Q: A tryptophan sits on one of the target's strands, among hydrophobic side chains and near an arginine. The target is an AraC family ligand binding domain-containing protein from Alcaligenes faecalis.

Target sequence: MPWLDASDPFPDLTDHHVLGIAARLAQHDSGLHQHPWGQILYTHSGCITVTLDQQLCLLPPGRLIWIPALLPHQAQMSEQVDYRSVYLDPTHYP

Starting minibinder: GYYSQALDIDLSKYDLEPKEVEGNKMIFVDKDGIEYVFVFNLSYDKENDELILTITIKKKDKDGNLKIIETLEHRTKYSFSL

Predicted structure:
């Protein structure tokens, strides 16, 4: 499973309505950002701290978070994290 | 724009090991080797201006067929901030 570093660009979803990612990161901080796709994020190992406008969500192993499109958030990982993510385009739905 | 709170879900009750991610699906196995498939779909409720995330949890039975065991929904108001 590939390791992403902090400088890796955001995945290009221009040609996709759905994108699944399996990744391992070390000491990553996304910075405060938002994107036009909703994001499912599941932590398999390690811990992710997701800071939202009015709350802090800790994602230990076995937890899944849904971040709606355009919701500002920051994801911080203070250790090695193995995670799964699915990005969903809200403008493409049945 | 307007935004709503994120949804978080505790999946530890299933005691799952991830296997792979394929499109809008996450595939897991439990400690007994039973396969689970989580399917993520968005839909739009035009009457209420809501985006609906549907999480369909399927479990493979003894015959190898995927059976829905749980469906979760999360609704987000979809509007512009003024």

How do they meet?

A: The binder's first strand pairs with the target's backbone at L64 and W66, that tryptophan, while its other strands cover the neighboring surface. All structures and binding outcomes here are computed, not measured.

Q: How would binding shift if the binder took on S4->P + L42->P?

A: It would likely weaken, with no reliable placement on the target. Binder S4 only grazes the target, but L42 rests against target W66, L88, P90 and Y93. Proline there may disrupt the strand, since it lacks a backbone NH.

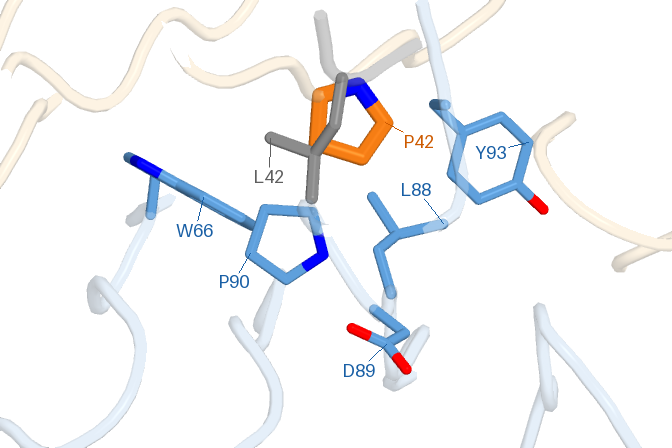
L42->P by target W66, L88, P90 and Y93, with the old side chain gray, the new orange and the target blue. Here and below, any dashes link polar atoms that lie close in one sampled model; the discussion ignores those that don't recur across predictions.

Q: Keep, cut or indifferent: D10->Y + E17->L + L42->A?

A: Cut; predicted binding worsens sharply, and the pose is uncertain. The changes remove a salt bridge to target R63, a hydrogen bond to target H44 and most of a buried leucine's bulk. Any could matter.

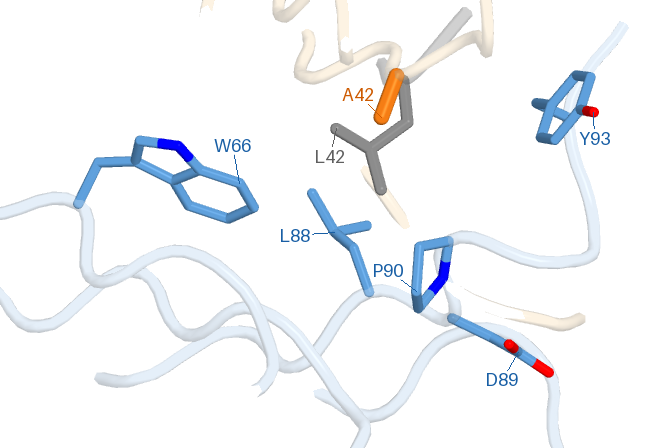
L42->A, overlaid on the earlier pose, by target W66, L88, P90 and Y93.

Q: What happens to affinity with Q5->Y + Y44->M + I55->R?

A: Predicted affinity falls steeply, leaving no dependable complex. Binder Y44 loses the ring that meets target Y93, and arginine brings charge near target L64, plausibly a poor match. Binder Q5 makes only glancing contact.

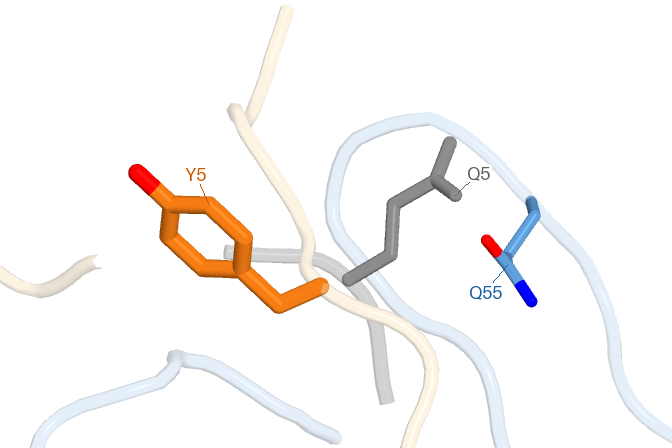
Q5->Y, overlaid on the earlier pose, by target Q55.

Q: True or false: P18->R + G23->N + F28->L would favor binding.

A: False; the prediction strongly disfavors it and finds no convincing fit. Binder P18 lies against target H44 and R84, where another arginine might be repelled. Binder F28 gives up its ring beside target Y42, and asparagine may crowd the loop near target V18.

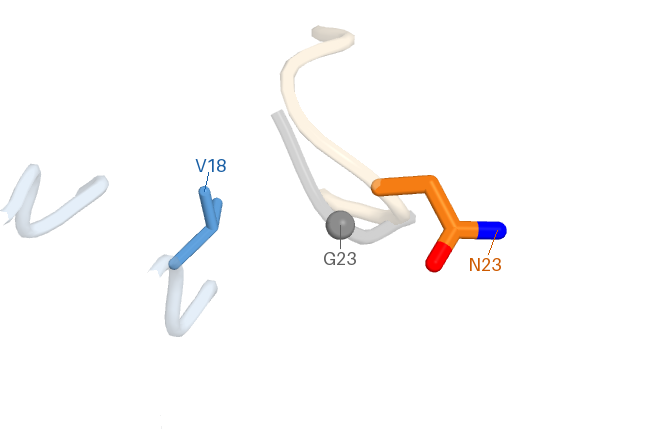
G23->N, overlaid on the earlier pose, by target V18.

Q: What is the expected effect of Y3->E + M26->I + L53->I?

A: Greatly diminished binding is expected, with the arrangement unresolved. Binder M26 reaches target I40, Y42 and R84 through V86, while L53 meets target I40 and W66. Isoleucine branches near the backbone and may fit neither spot. Binder Y3 is peripheral.

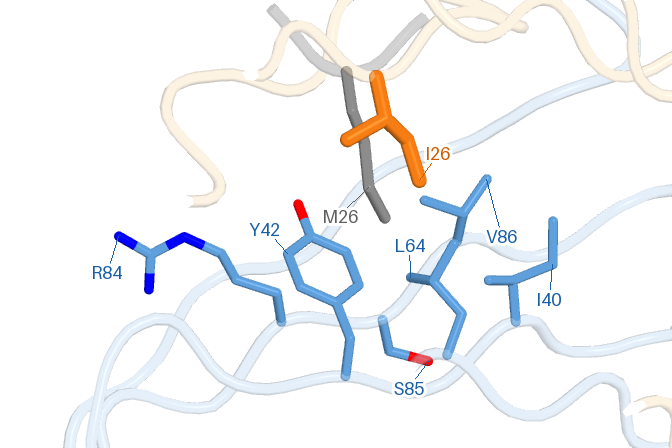
M26->I by target I40, Y42, R84 and V86.

Q: How would binding shift with L16->I + N24->Q + L42->M?

A: It would probably weaken greatly, without a trustworthy pose. Binder L16 and N24 only brush the target, so the leucine against target W66 is a suspect. The contacts don't explain why such mild changes cost so much.

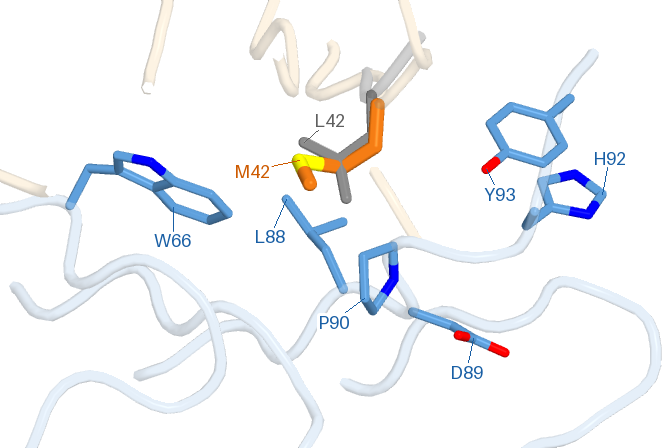
L42->M by target W66, L88, P90 and Y93.

Q: Give me a call on M26->L + L42->P + S79->E.

A: Cut; modelled binding worsens and placement is doubtful. Proline again interrupts the binder's fourth strand, and leucine may lack methionine's reach toward target I40 and V86. Binder S79 has no lasting contact to lose.

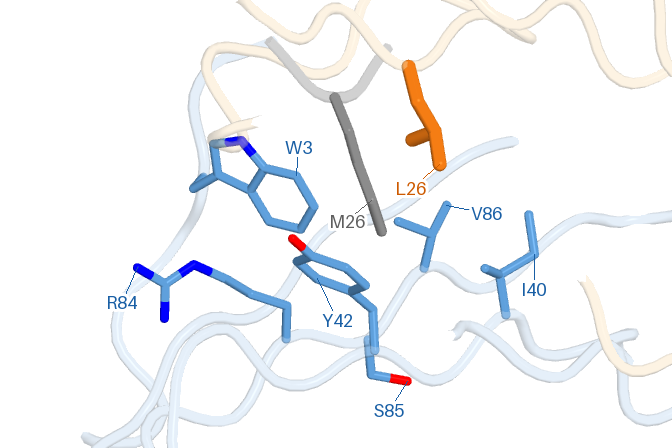
M26->L by target I40, Y42, R84 and V86.

Q: What does Y3->W + A6->E + G23->L do to affinity?

A: Predicted affinity drops sharply, with no clear docking. Binder A6 nestles against target L52 and I65, likely poor company for a charge. The other two changes add bulk to loops that only skim the target.

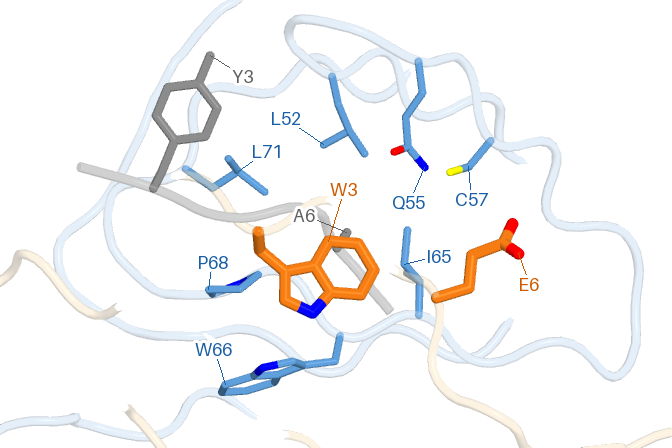
Y3->W + A6->E, overlaid on the earlier pose, by target L52, I65 and L71.

Q: True or false: D8->N + D10->F would favor binding.

A: False; predicted binding is much poorer and the pose unsettled. Both binder aspartates form salt bridges with target R63, so the pair of changes probably leaves that arginine without a countercharge.

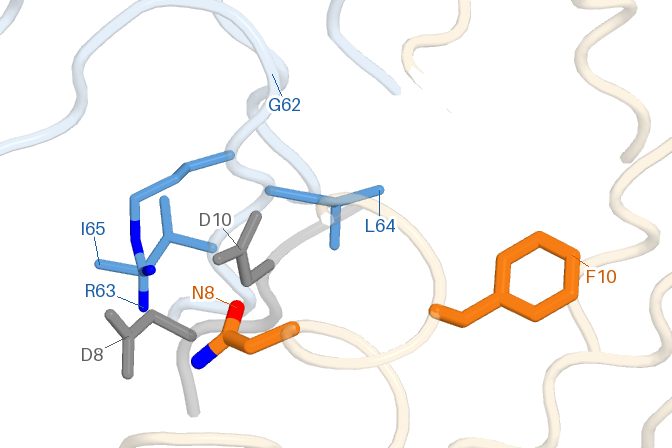
D8->N + D10->F, overlaid on the earlier pose, by target R63 and I65.

Q: What is the expected effect of A6->D + D10->F?

A: Binding is expected to diminish greatly, again without a credible complex. The binder loses an acid beside target R63 and gains one beside hydrophobic L52 and I65, plausibly a double mismatch.

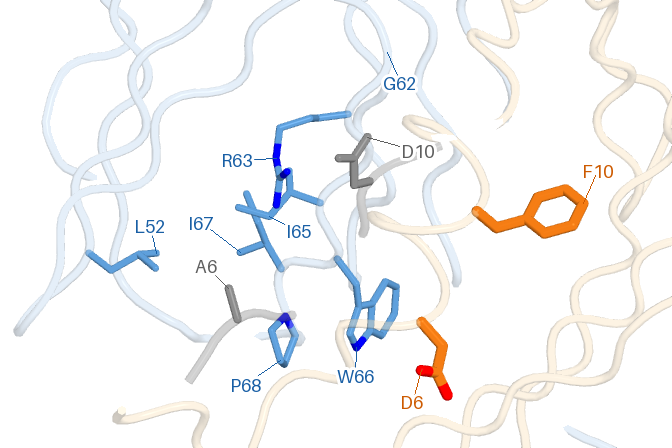
A6->D + D10->F, overlaid on the earlier pose, by target L52, R63 and I65.

Q: How would binding shift with I9->L + Y44->F?

A: It would likely weaken, though the geometry is uncertain. Binder I9 pairs with target L64 through its backbone, and leucine favors strands less than isoleucine does. Binder Y44, against target Y93, loses only its hydroxyl. Neither contact clearly explains the result.

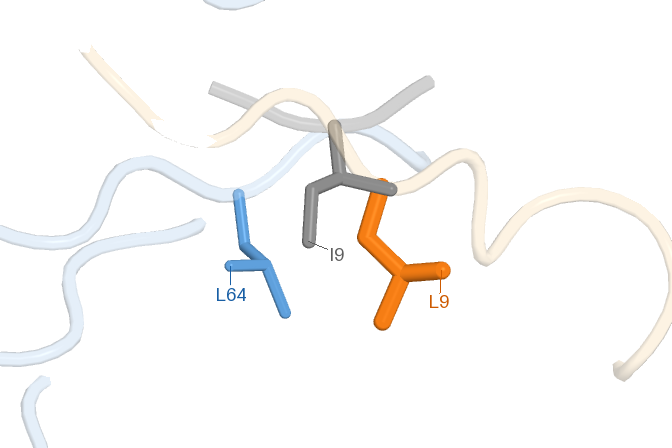
I9->L by target L64.

Q: Keep, cut or indifferent: D10->W + E17->T?

A: Cut; computed binding worsens markedly, with no firm pose. Tryptophan cannot make the salt bridge to target R63, and threonine may be too short for glutamate's hydrogen bond to target H44.

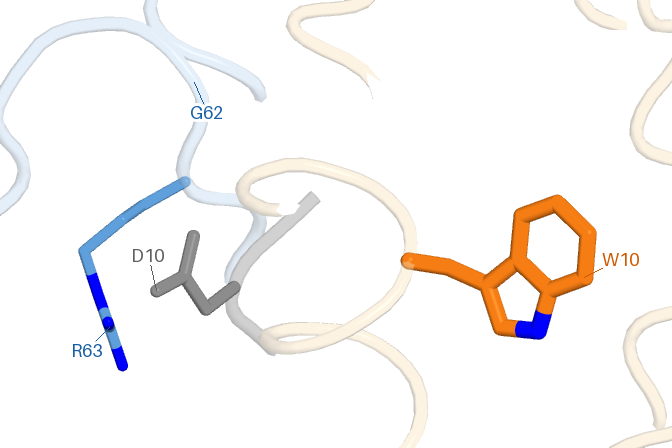
D10->W, overlaid on the earlier pose, by target G62 and R63.

Q: What happens to affinity with E17->T + D49->K?

A: Predicted affinity rises, and this candidate replaces the start as the best design so far. Binder T17 rests against target H44 in place of the hydrogen bond, while position 49 has no consistent contact either way. Credit can't be divided, but threonine's acceptability points to D10->W as the previous candidate's problem.

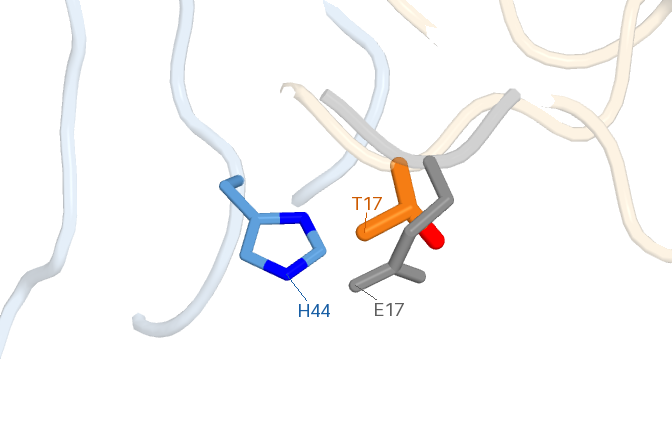
E17->T by target H44.

Q: True or false: relative to that design, D8->I + I9->V + L11->V would favor binding.

A: True, as predicted, and all three carry forward. Binder I8 gives up a salt bridge but lies across target C57, R63 and I65, while binder D10 now supplies the bridge to R63. Both valines keep their backbone hydrogen bonds, to target L64 and G62, though V11 loses leucine's packing on target Y42 and L64, and binder A6 leaves target L52. Side chains branched near the backbone may steady this stretch.

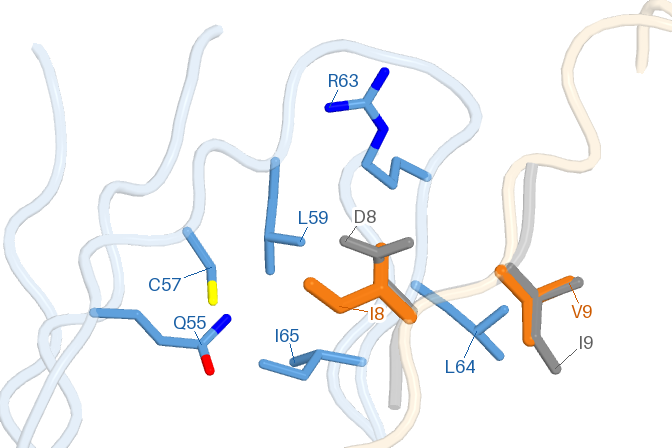
D8->I + I9->V by target C57, R63, L64 and I65.

Q: What is the expected effect of N24->F + I55->K?

A: Much weaker binding is expected, with no assured placement. Binder N24 lightly touches target V18, V86 and L88, and I55 has no persistent contact, so lost contacts explain little. A crowded loop or disturbed binder fold is possible.

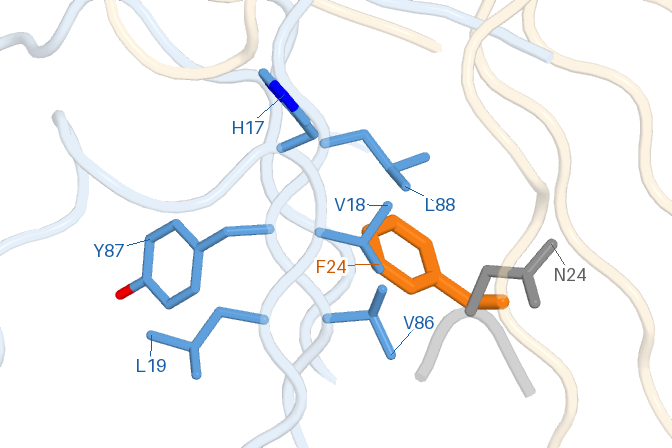
N24->F, overlaid on the earlier pose, by target V18, V86 and L88.

Q: How would binding shift with S4->P + A6->P + T76->D?

A: It would probably strengthen, making this the best design so far. Binder P4 settles against target P68, and P6 adds target L52 to its contact with I65. Binder D76, previously a threonine without stable contact, hydrogen-bonds to target W66 and touches P68. Several other contacts rearrange. The prolines may stiffen the loop while offering nonpolar surface, which also suggests L42->P was the first candidate's liability.

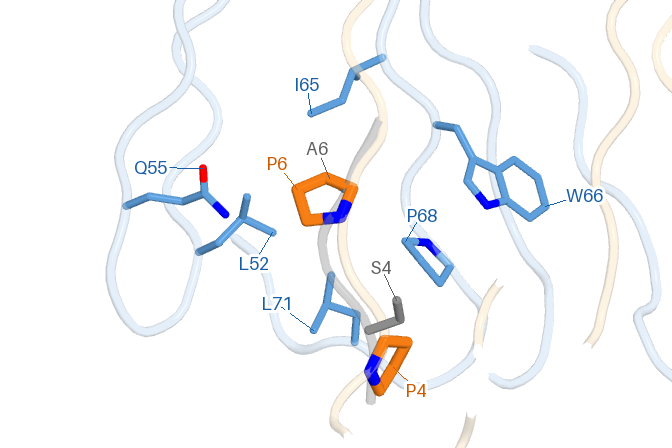
S4->P + A6->P by target L52, I65 and P68.

Q: Give me a call on I8->T + L51->F.

A: Indifferent; predicted binding is about flat, so neither is kept. Binder T8 retains target C57 and I65 but loses R63, and F51 retains target P90 but loses Y93. New contacts, from binder Q5 to target Q55 and binder F40 to target L64, may compensate.

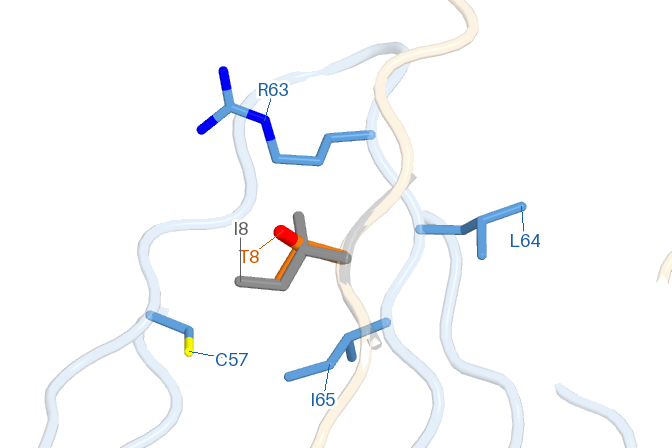
I8->T by target C57, R63 and I65.

Q: What happens to affinity with Q5->K + I34->V + K77->P?

A: Predicted affinity holds roughly steady, and the changes are not adopted. Binder position 5 still only grazes target W66 and P68, while 34 and 77 stay clear. Binder F80 and L82 lose contacts with target L70 and P90, at little apparent cost.

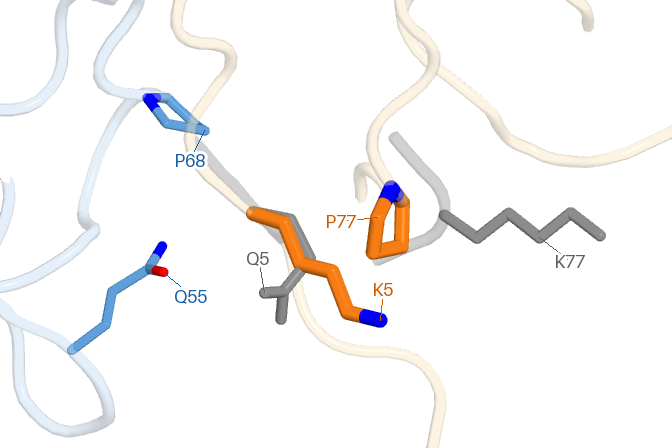
Q5->K + K77->P by target Q55 and P68.

Q: Which design comes out best overall?

A: The one carrying S4->P + A6->P + D8->I + I9->V + L11->V + E17->T + D49->K + T76->D. Its predicted binding is far better than the start's, with a confidently modelled interface.

Final sequence: GYYPQPLIVDVSKYDLTPKEVEGNKMIFVDKDGIEYVFVFNLSYDKENKELILTITIKKKDKDGNLKIIETLEHRDKYSFSL

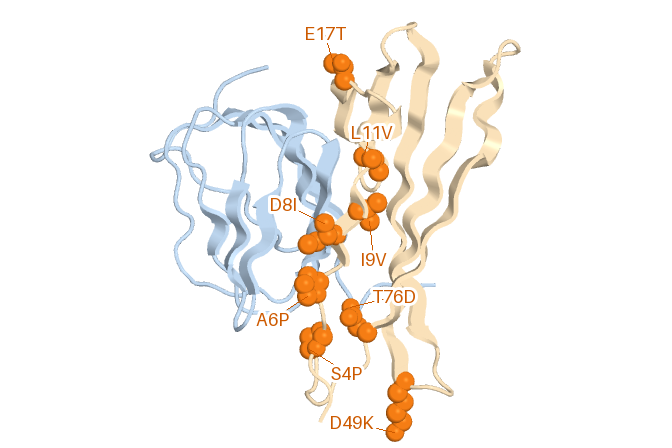
The final complex, target pale blue and binder pale orange, with changed side chains as orange spheres.

Q: What does this target want from a binder?

A: The predictions favor backbone pairing from binder positions 7 to 12 along target W66, L64 and G62, with branched side chains at 8, 9 and 11 and an aspartate at 10 for target R63. They favor prolines at binder 4 and 6, a small threonine at 17 against target H44, and a hydrogen-bond acceptor at 76 for target W66.

Binder M26, F28, F40, L42, Y44 and L53 supply the hydrophobic face, and even conservative changes at 26 and 42 appear only in poorer candidates. The predictions also discourage aromatics at binder 10, acids at 6, proline at 42, positive charge at 55 and added bulk at 23 or 24. Every change comes in a group, so each single-position preference remains an inference.